Target, a DUF2188 domain-containing protein: MVKGDVDTYQEDGQWKNRPEGNDRASSTHDSKADAQAQGREMAADRGVEHVIKKQDGTIGEKNTYPRSRDPRDIAG

Starting antibody Fv: VH: QVQLQQPGAELVMPGASVKLSCKASGYRFTAYHMHWVKQRPGEGLEWIGEINPLIGKTNDNQKFKGKATLTVDKSSSTAYMQLSSLTSEDSAVYYCAREGGYDYGPRSLAYWGQGTSVTVSS VL: DIQMTQSPSSLSASLGGKVTITCKASQDIKNYLAWYQHKPGKGPRLLIHYTSSLAPGIPSRFSGSGSGRDYSFSISNLEPVDIATYYCLQYHKRFTFGAGTKLELK

Structure prediction before any mutation:
């Protein structure tokens, strides 16, 4: 089982995505929305969680993948 | 397993354009940047540019401005590079390459196609 | 753009021997340097990323070191399958390949 949730976070005025355990961001963006969308794609590819951090580094949002287990996708 | 499939060869006329394809499989196409690299006969590797398949944004080597145009088709998981106004200097092998993710460290060029040999007839 | 100077342009070495190839960057590339093996008719193969980290499946007889602007790559216990052209790639800011080193056997 591959570990390494994808973190979306702000650093030096830019929004970045980094797999946990890596020492370099995988992508850098000017907006939170763009970074969050890209981080979601990375997390979904690997079947890991997507952690969106606040500016102070605390967790603001955490999303579970794969997408088929997302309550929004479950048909009634 | 990640695979990048490229046509083996293209024979094209000077002054024409050609659109090279790179069909990705074995991973979520929009998750990683796709890169293109040129190699002329007897010469080294030269980076052309990269594209973010999620949003279509590119980052290109200025040497290829006006020569190479990078696009994607998300529905077919295919990256494209169009070469315009072909000359003999464009005769080369062109590779697509995907960035590494977790196992290869970010931003290195970890997965490669086998290349398309473009020959511009003289 | 960051320039990469790779030396030497070609090498001749004996089986079982050791070779060393260097790359010098025009500015600090913060260890974001990779090494590739390239054989005719195939796509390049990633050997080493982030200066010294072996890619999966690459034998430990390949090694890399360096920092700042100065980087080295070595192959020990040379085998016939190592005949190839080798490239460094900086990926700190955009992407720049070295000019390559063609390895031949004596």

The site combines a target helix, carrying Gln38, Glu41, Asp45 and Arg46, with strands and loops around Gly4 and Pro19 through Ser26. Antibody residues take the prefix H: (heavy) or L: (light) and are numbered sequentially along each chain; unprefixed residues are the target's. Every structure and outcome here comes from computation, not experiment.

## Variant 1

H:Thr30Trp replaces a CDR-H1 residue that hydrogen-bonds to Glu41 and, through the backbone, to Gln38. It comes out behind the starting design in the prediction, with no reliable pose. Tryptophan removes the hydroxyl and may crowd the helix.

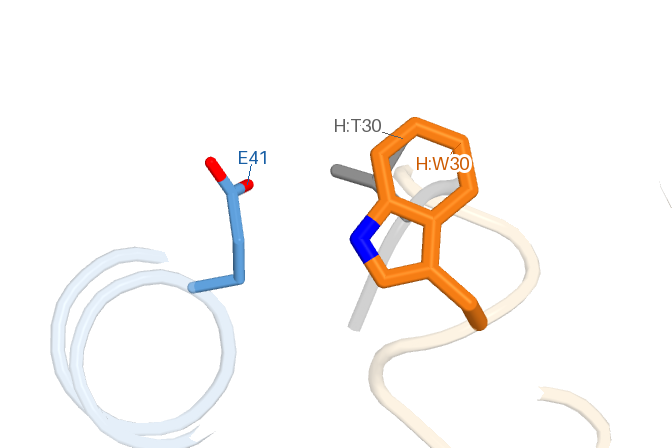
H:Thr30Trp near Glu41, with the old side chain gray, the new one orange and target residues blue. Dashes in these pictures mark polar contacts in a single prediction; the description keeps to bonds found in a majority of the models.

## Variant 2

H:Leu54Ile alters a CDR-H2 side chain resting against Ala37, Gln38 and Glu41. The prediction puts it behind, and its placement is uncertain. Isoleucine is equally hydrophobic but branches nearer the backbone, so shape probably matters.

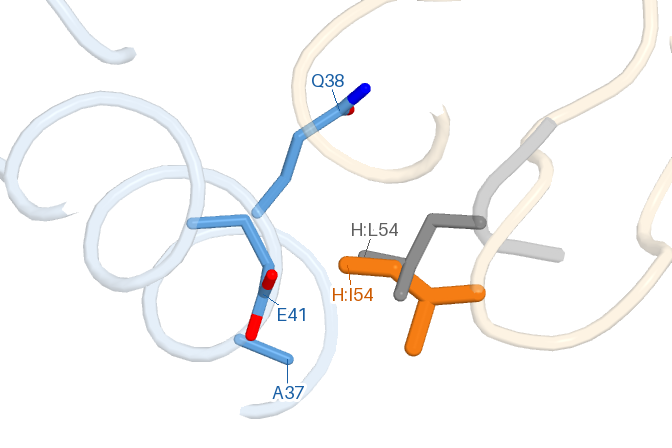
H:Leu54Ile beside Ala37, Gln38 and Glu41.

## Variant 3

H:Gly101Tyr, in CDR-H3, joins L:Ser53Asn and L:His92Asn. The glycine grazes Asn22; the other two make no lasting contact. This variant comes out far ahead and becomes the current lead.

H:Tyr101 lies against Pro19, Met42 and Arg46, L:Asn92 forms a backbone hydrogen bond with Arg24, and L:Asn53 stays clear of the target. Elsewhere, H:Ala31 gains Met42, H:Pro106 gains Pro19 and H:Arg107 gains Arg24. The ring plausibly fills empty space, but no replacement can be credited separately.

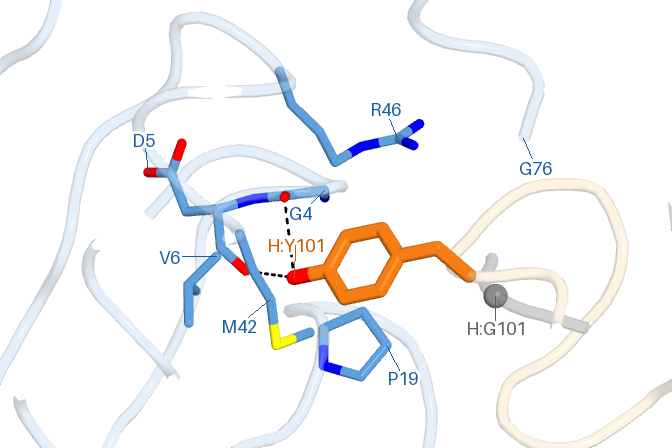
H:Gly101Tyr among Gly4, Pro19, Met42 and Arg46.

## Variant 4

H:Ala31Leu accompanies H:Arg98Thr and L:Tyr91Phe. The alanine nestles against Glu41, Met42 and Asp45, with a backbone hydrogen bond to Gln38. L:Tyr91 has one to Arg24, while H:Arg98 has no stable contact. The combination falls far behind the current lead, without a dependable pose. Leucine may overfill the alanine's niche, though any of the three could be responsible.

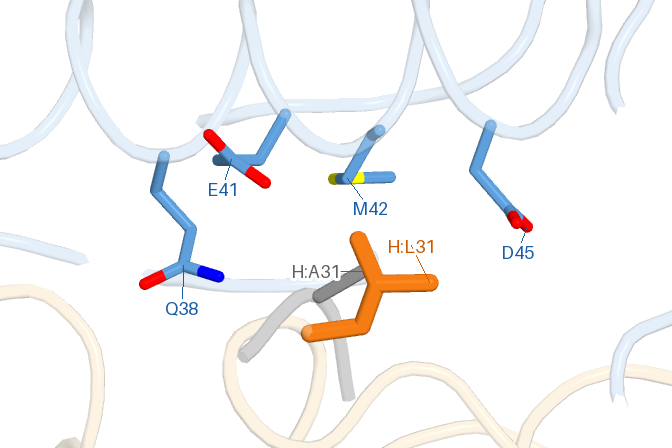
H:Ala31Leu with Gln38, Glu41, Met42 and Asp45.

## Variant 5

Next come H:Arg28Ser, H:Tyr32Phe and L:Tyr91Leu. H:Arg28 forms a salt bridge with Glu41 and contacts Ala44 and Asp45; H:Tyr32 hydrogen-bonds to Asp45 and Arg46; L:Tyr91 bonds to Arg24. The variant comes out far behind and cannot be placed confidently. Losing a positive charge and a hydroxyl beside the acidic helix is a plausible cause.

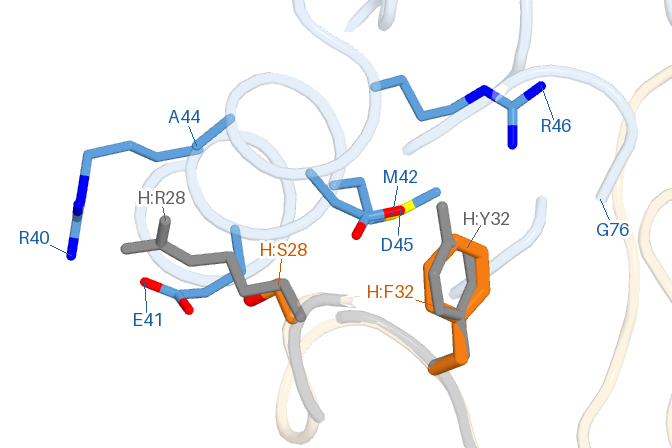
H:Arg28Ser and H:Tyr32Phe, overlaid on the earlier pose, near Glu41, Asp45 and Arg46.

## Variant 6

H:Arg107Asn changes a CDR-H3 residue that contacts Ser26 and Arg24, despite sharing the latter's positive charge. In the prediction it comes out behind. The asparagine touches Arg24 and hydrogen-bonds to it and to the Ser26 backbone. These contacts look favorable and do not explain the setback in this version of the loop.

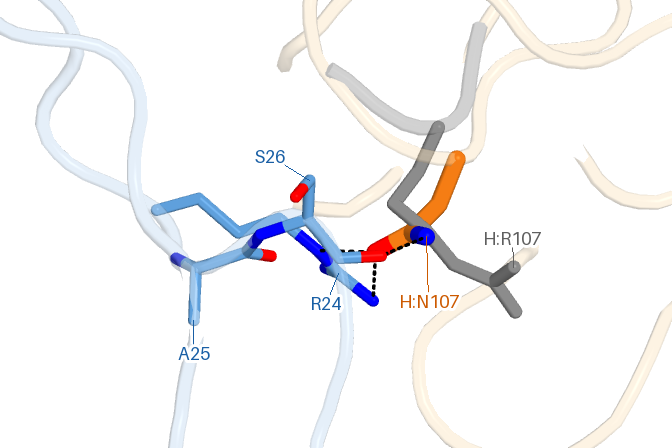
H:Arg107Asn beside Arg24, Ala25 and Ser26.

## Variant 7

H:Ala31Gly and H:Leu54Ala change helix contacts, while H:Tyr102Arg replaces a ring lying against Lys3, Gly4, Pro19, Gly21 and Asn22. Together they land far behind, with no trustworthy pose. The smaller residues probably give up packing, and arginine brings positive charge toward Lys3.

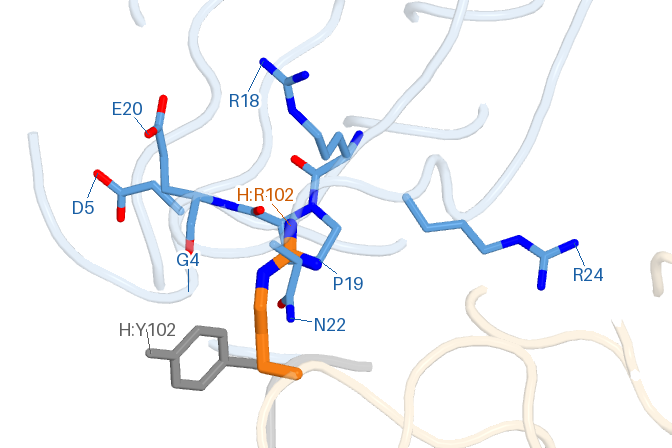
H:Tyr102Arg, overlaid on the earlier pose, near Gly4, Pro19 and Asn22.

## Variant 8

H:Ala31Gly now pairs with H:Arg98Glu and H:Arg107Lys. H:Ala31 sits on the helix, H:Arg98 off the target, and H:Arg107 against Arg24 and Ser26. The prediction places the trio far behind and leaves its binding mode unresolved. Losing the alanine's methyl or reversing a charge at the base of CDR-H3 could each be disruptive.

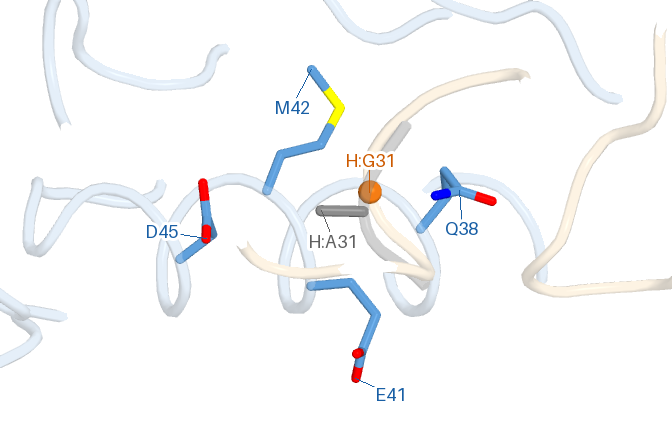
H:Ala31Gly, overlaid on the earlier pose, near Gln38, Glu41, Met42 and Asp45.

## Variant 9

H:Ala31Met, again at the helix, comes with H:Pro106Met and H:Arg107Ser. The proline touches Pro19, Asn22 and Ser26, and the arginine Arg24 and Ser26. This variant comes out far behind, with no convincing pose. Both larger and smaller residues at H:31 have now fared poorly, suggesting a snug fit, though always alongside other replacements.

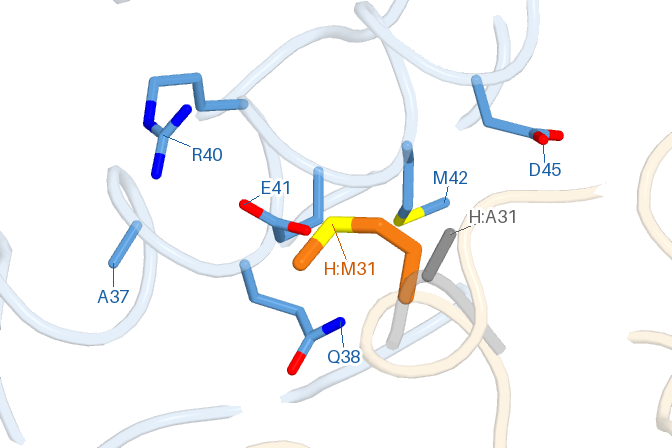
H:Ala31Met, overlaid on the earlier pose, near Gln38, Glu41, Met42 and Asp45.

## Variant 10

H:His33Asn replaces a CDR-H1 residue that only brushes Ser26 and Ser27. It comes out ahead in the prediction and is carried forward as the current lead. The asparagine makes no lasting target contact, and H:Tyr101 loses Met42. The contacts offer no explanation; perhaps the smaller side chain lets neighboring loops settle.

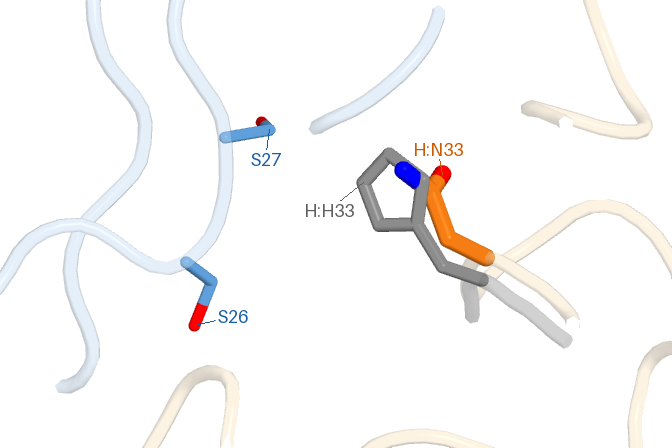
H:His33Asn near Ser26 and Ser27.

## Variant 11

H:Arg107Leu replaces the arginine lying against the like-charged Arg24. The result is far behind the current lead. Leucine touches Arg24 and Ser26 but its side chain cannot hydrogen-bond, which probably suits this polar patch poorly. Removing the repulsion is apparently not enough.

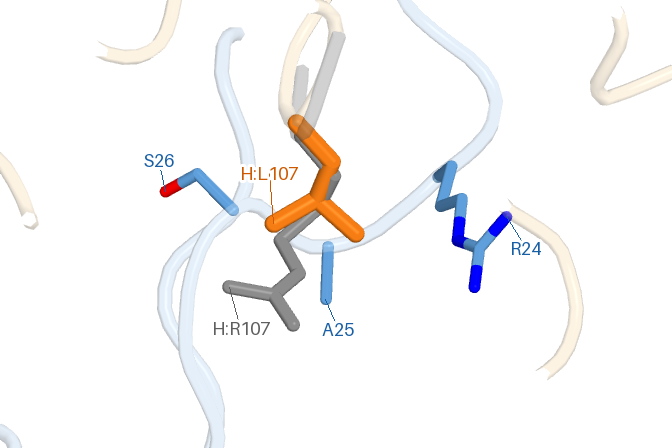
H:Arg107Leu beside Arg24, Ala25 and Ser26.

## Variant 12

H:Thr30Ile, H:Leu54Glu and H:Tyr102Ser change the hydrogen-bond partner of Glu41, the leucine on the helix, and the ring spanning Lys3 to Asn22. They come out far behind, and no clear pose emerges. Possible costs are the lost threonine hydroxyl, a negative charge near Glu41 and the missing aromatic surface.

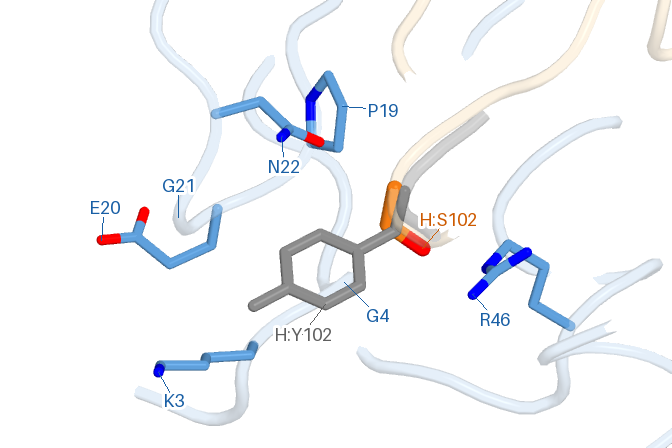
H:Tyr102Ser, overlaid on the earlier pose, near Lys3, Gly4, Pro19, Gly21 and Asn22.

## Variant 13

H:Glu99Met alters a CDR-H3 residue in marginal contact with Ser26. The prediction puts it far behind. Methionine rests on Ser26 and L:Tyr50 gains Arg24, but H:Tyr102 loses Gly4 and H:Arg107 leaves Arg24. The glutamate may therefore help hold its own loop in shape.

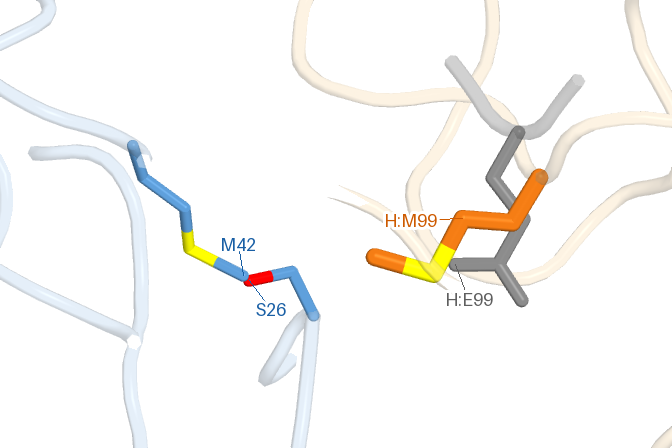
H:Glu99Met with Ser26 and Met42.

## Variant 14

H:Pro106Tyr, H:Arg107Gly and L:Tyr32His are combined. The proline contacts Pro19, Asn22 and Ser26; the other two contact Arg24. This set comes out far behind.

H:Tyr106 keeps the proline's partners and hydrogen-bonds to the Arg24 and Ser26 backbone, L:His32 keeps Arg24, and H:Gly107 loses touch. Despite gains elsewhere, including an H:Asp103 salt bridge with Arg46, H:Tyr102 loses Pro19 and Gly21, and H:Ala31 loses Met42. The new contacts may come at the expense of better ones.

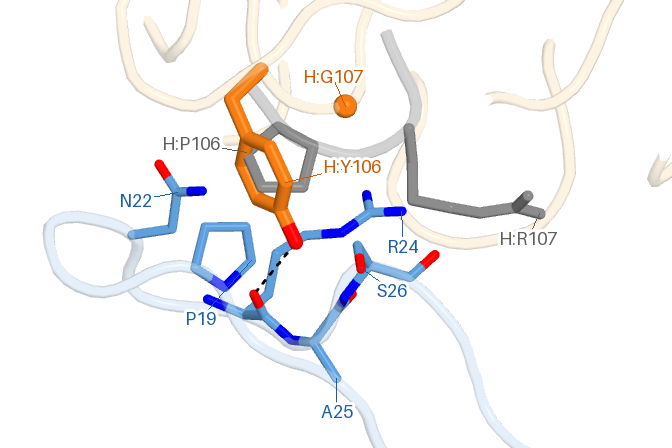
H:Pro106Tyr and H:Arg107Gly near Pro19, Asn22, Arg24 and Ser26.

## Variant 15

H:Tyr27Arg and H:Leu54Arg accompany L:Tyr91Val. H:Tyr27 skims Asp45, H:Leu54 lies on Ala37, Gln38 and Glu41, and L:Tyr91 bonds to Arg24. The variant ends up far behind, with its pose in doubt. Extra positive charge near the acidic helix may not compensate for lost packing.

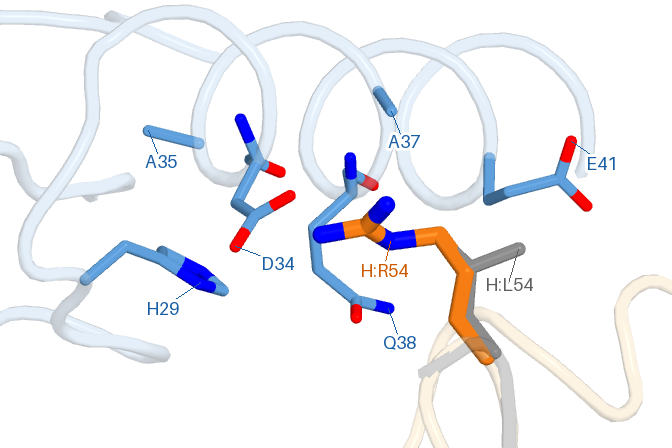
H:Leu54Arg, overlaid on the earlier pose, near Asp34, Ala37, Gln38 and Glu41.

## Variant 16

H:Pro106Ser and H:Arg107Asn come with L:Ala55Gln. The proline touches Pro19, Asn22 and Ser26, the arginine touches Arg24, and the alanine has no stable contact. In the prediction this variant comes out ahead, becoming the current lead.

H:Ser106 hydrogen-bonds to Asp23, including its backbone, and H:Asn107 to the backbone of Asp23, Arg24 and Ala25. L:Gln55 stays off the target. H:Asp103 gains a salt bridge with Arg46, H:Tyr102 trades Pro19 for a backbone bond with Asn22, and L:Asn92 loses its bond to Arg24.

H:Arg107Asn alone came out behind, so context seems to matter. Removing the rigid proline may let asparagine align with the target backbone, although H:Asn33 and L:Gln55 also distinguish the two variants.

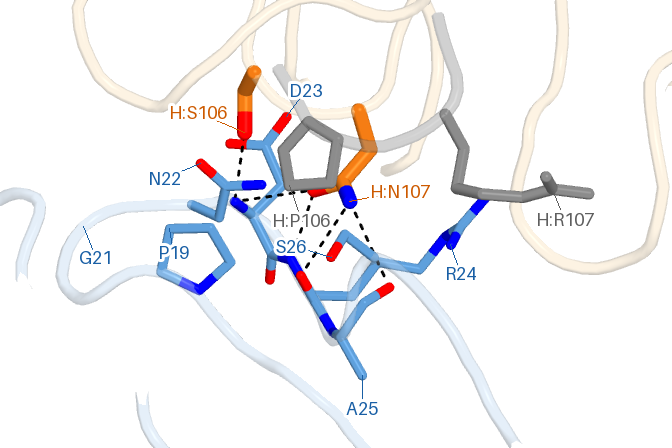
H:Pro106Ser and H:Arg107Asn along Asn22, Asp23, Arg24, Ala25 and Ser26.

## Variant 17

H:Glu99Met joins H:Ser108Ala and H:Leu109Phe in CDR-H3. Of the old residues, only the glutamate even grazes the target, at Ser26. The variant comes out far behind. No new side chain makes lasting contact, and the pose shifts: H:Asn33 gains a bond to Gln38, but H:Ala31 loses its own, and H:Tyr101 leaves Gly4. This again suggests that residues supporting the loop matter.

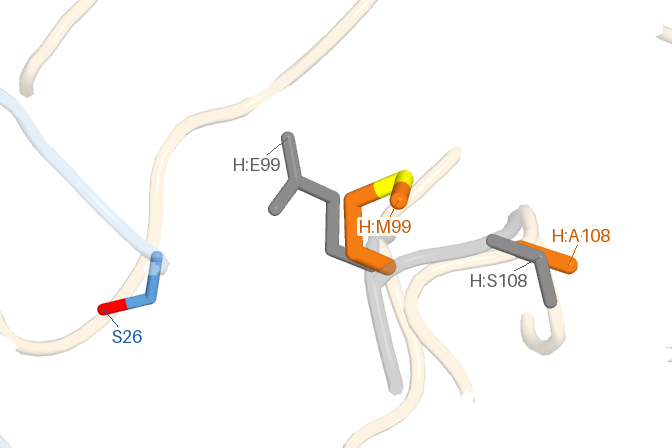
H:Glu99Met and H:Ser108Ala near Ser26.

## What the predictions favor

Variant 16 is best overall, far ahead of the start and with a confidently modelled interface. It carries H:His33Asn, H:Gly101Tyr, H:Pro106Ser, H:Arg107Asn, L:Ser53Asn, L:Ala55Gln and L:His92Asn.

Final sequence: VH: QVQLQQPGAELVMPGASVKLSCKASGYRFTAYNMHWVKQRPGEGLEWIGEINPLIGKTNDNQKFKGKATLTVDKSSSTAYMQLSSLTSEDSAVYYCAREGYYDYGSNSLAYWGQGTSVTVSS VL: DIQMTQSPSSLSASLGGKVTITCKASQDIKNYLAWYQHKPGKGPRLLIHYTSNLQPGIPSRFSGSGSGRDYSFSISNLEPVDIATYYCLQYNKRFTFGAGTKLELK

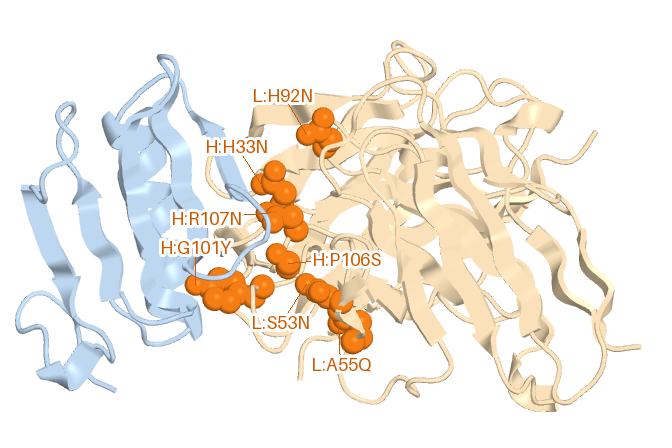
The final complex, with the target pale blue, the antibody pale orange and side chains that differ from the start as orange spheres.

At the helix, the predictions favor positive H:Arg28 for Glu41, hydroxyls at H:Thr30 and H:Tyr32 for Glu41 and Asp45, polar H:Asn52 for Gln38, and close packing from small H:Ala31 and hydrophobic H:Leu54. Around Gly4, Pro19 and Asn22, they favor aromatic H:Tyr101 and H:Tyr102, with acidic H:Asp103 meeting Arg46. The Asp23 to Ala25 loop suits small hydrogen-bonding residues, H:Ser106 and H:Asn107 together, flanked by L:Tyr32, L:His49, L:Tyr50 and L:Tyr91.

The clearest things to avoid, each tested alone, are tryptophan at H:30, isoleucine at H:54, methionine at H:99 and leucine at H:107. Evidence from combined replacements also argues, less firmly, against resizing H:Ala31, removing the H:Tyr102 ring or stripping the polar groups that face the helix.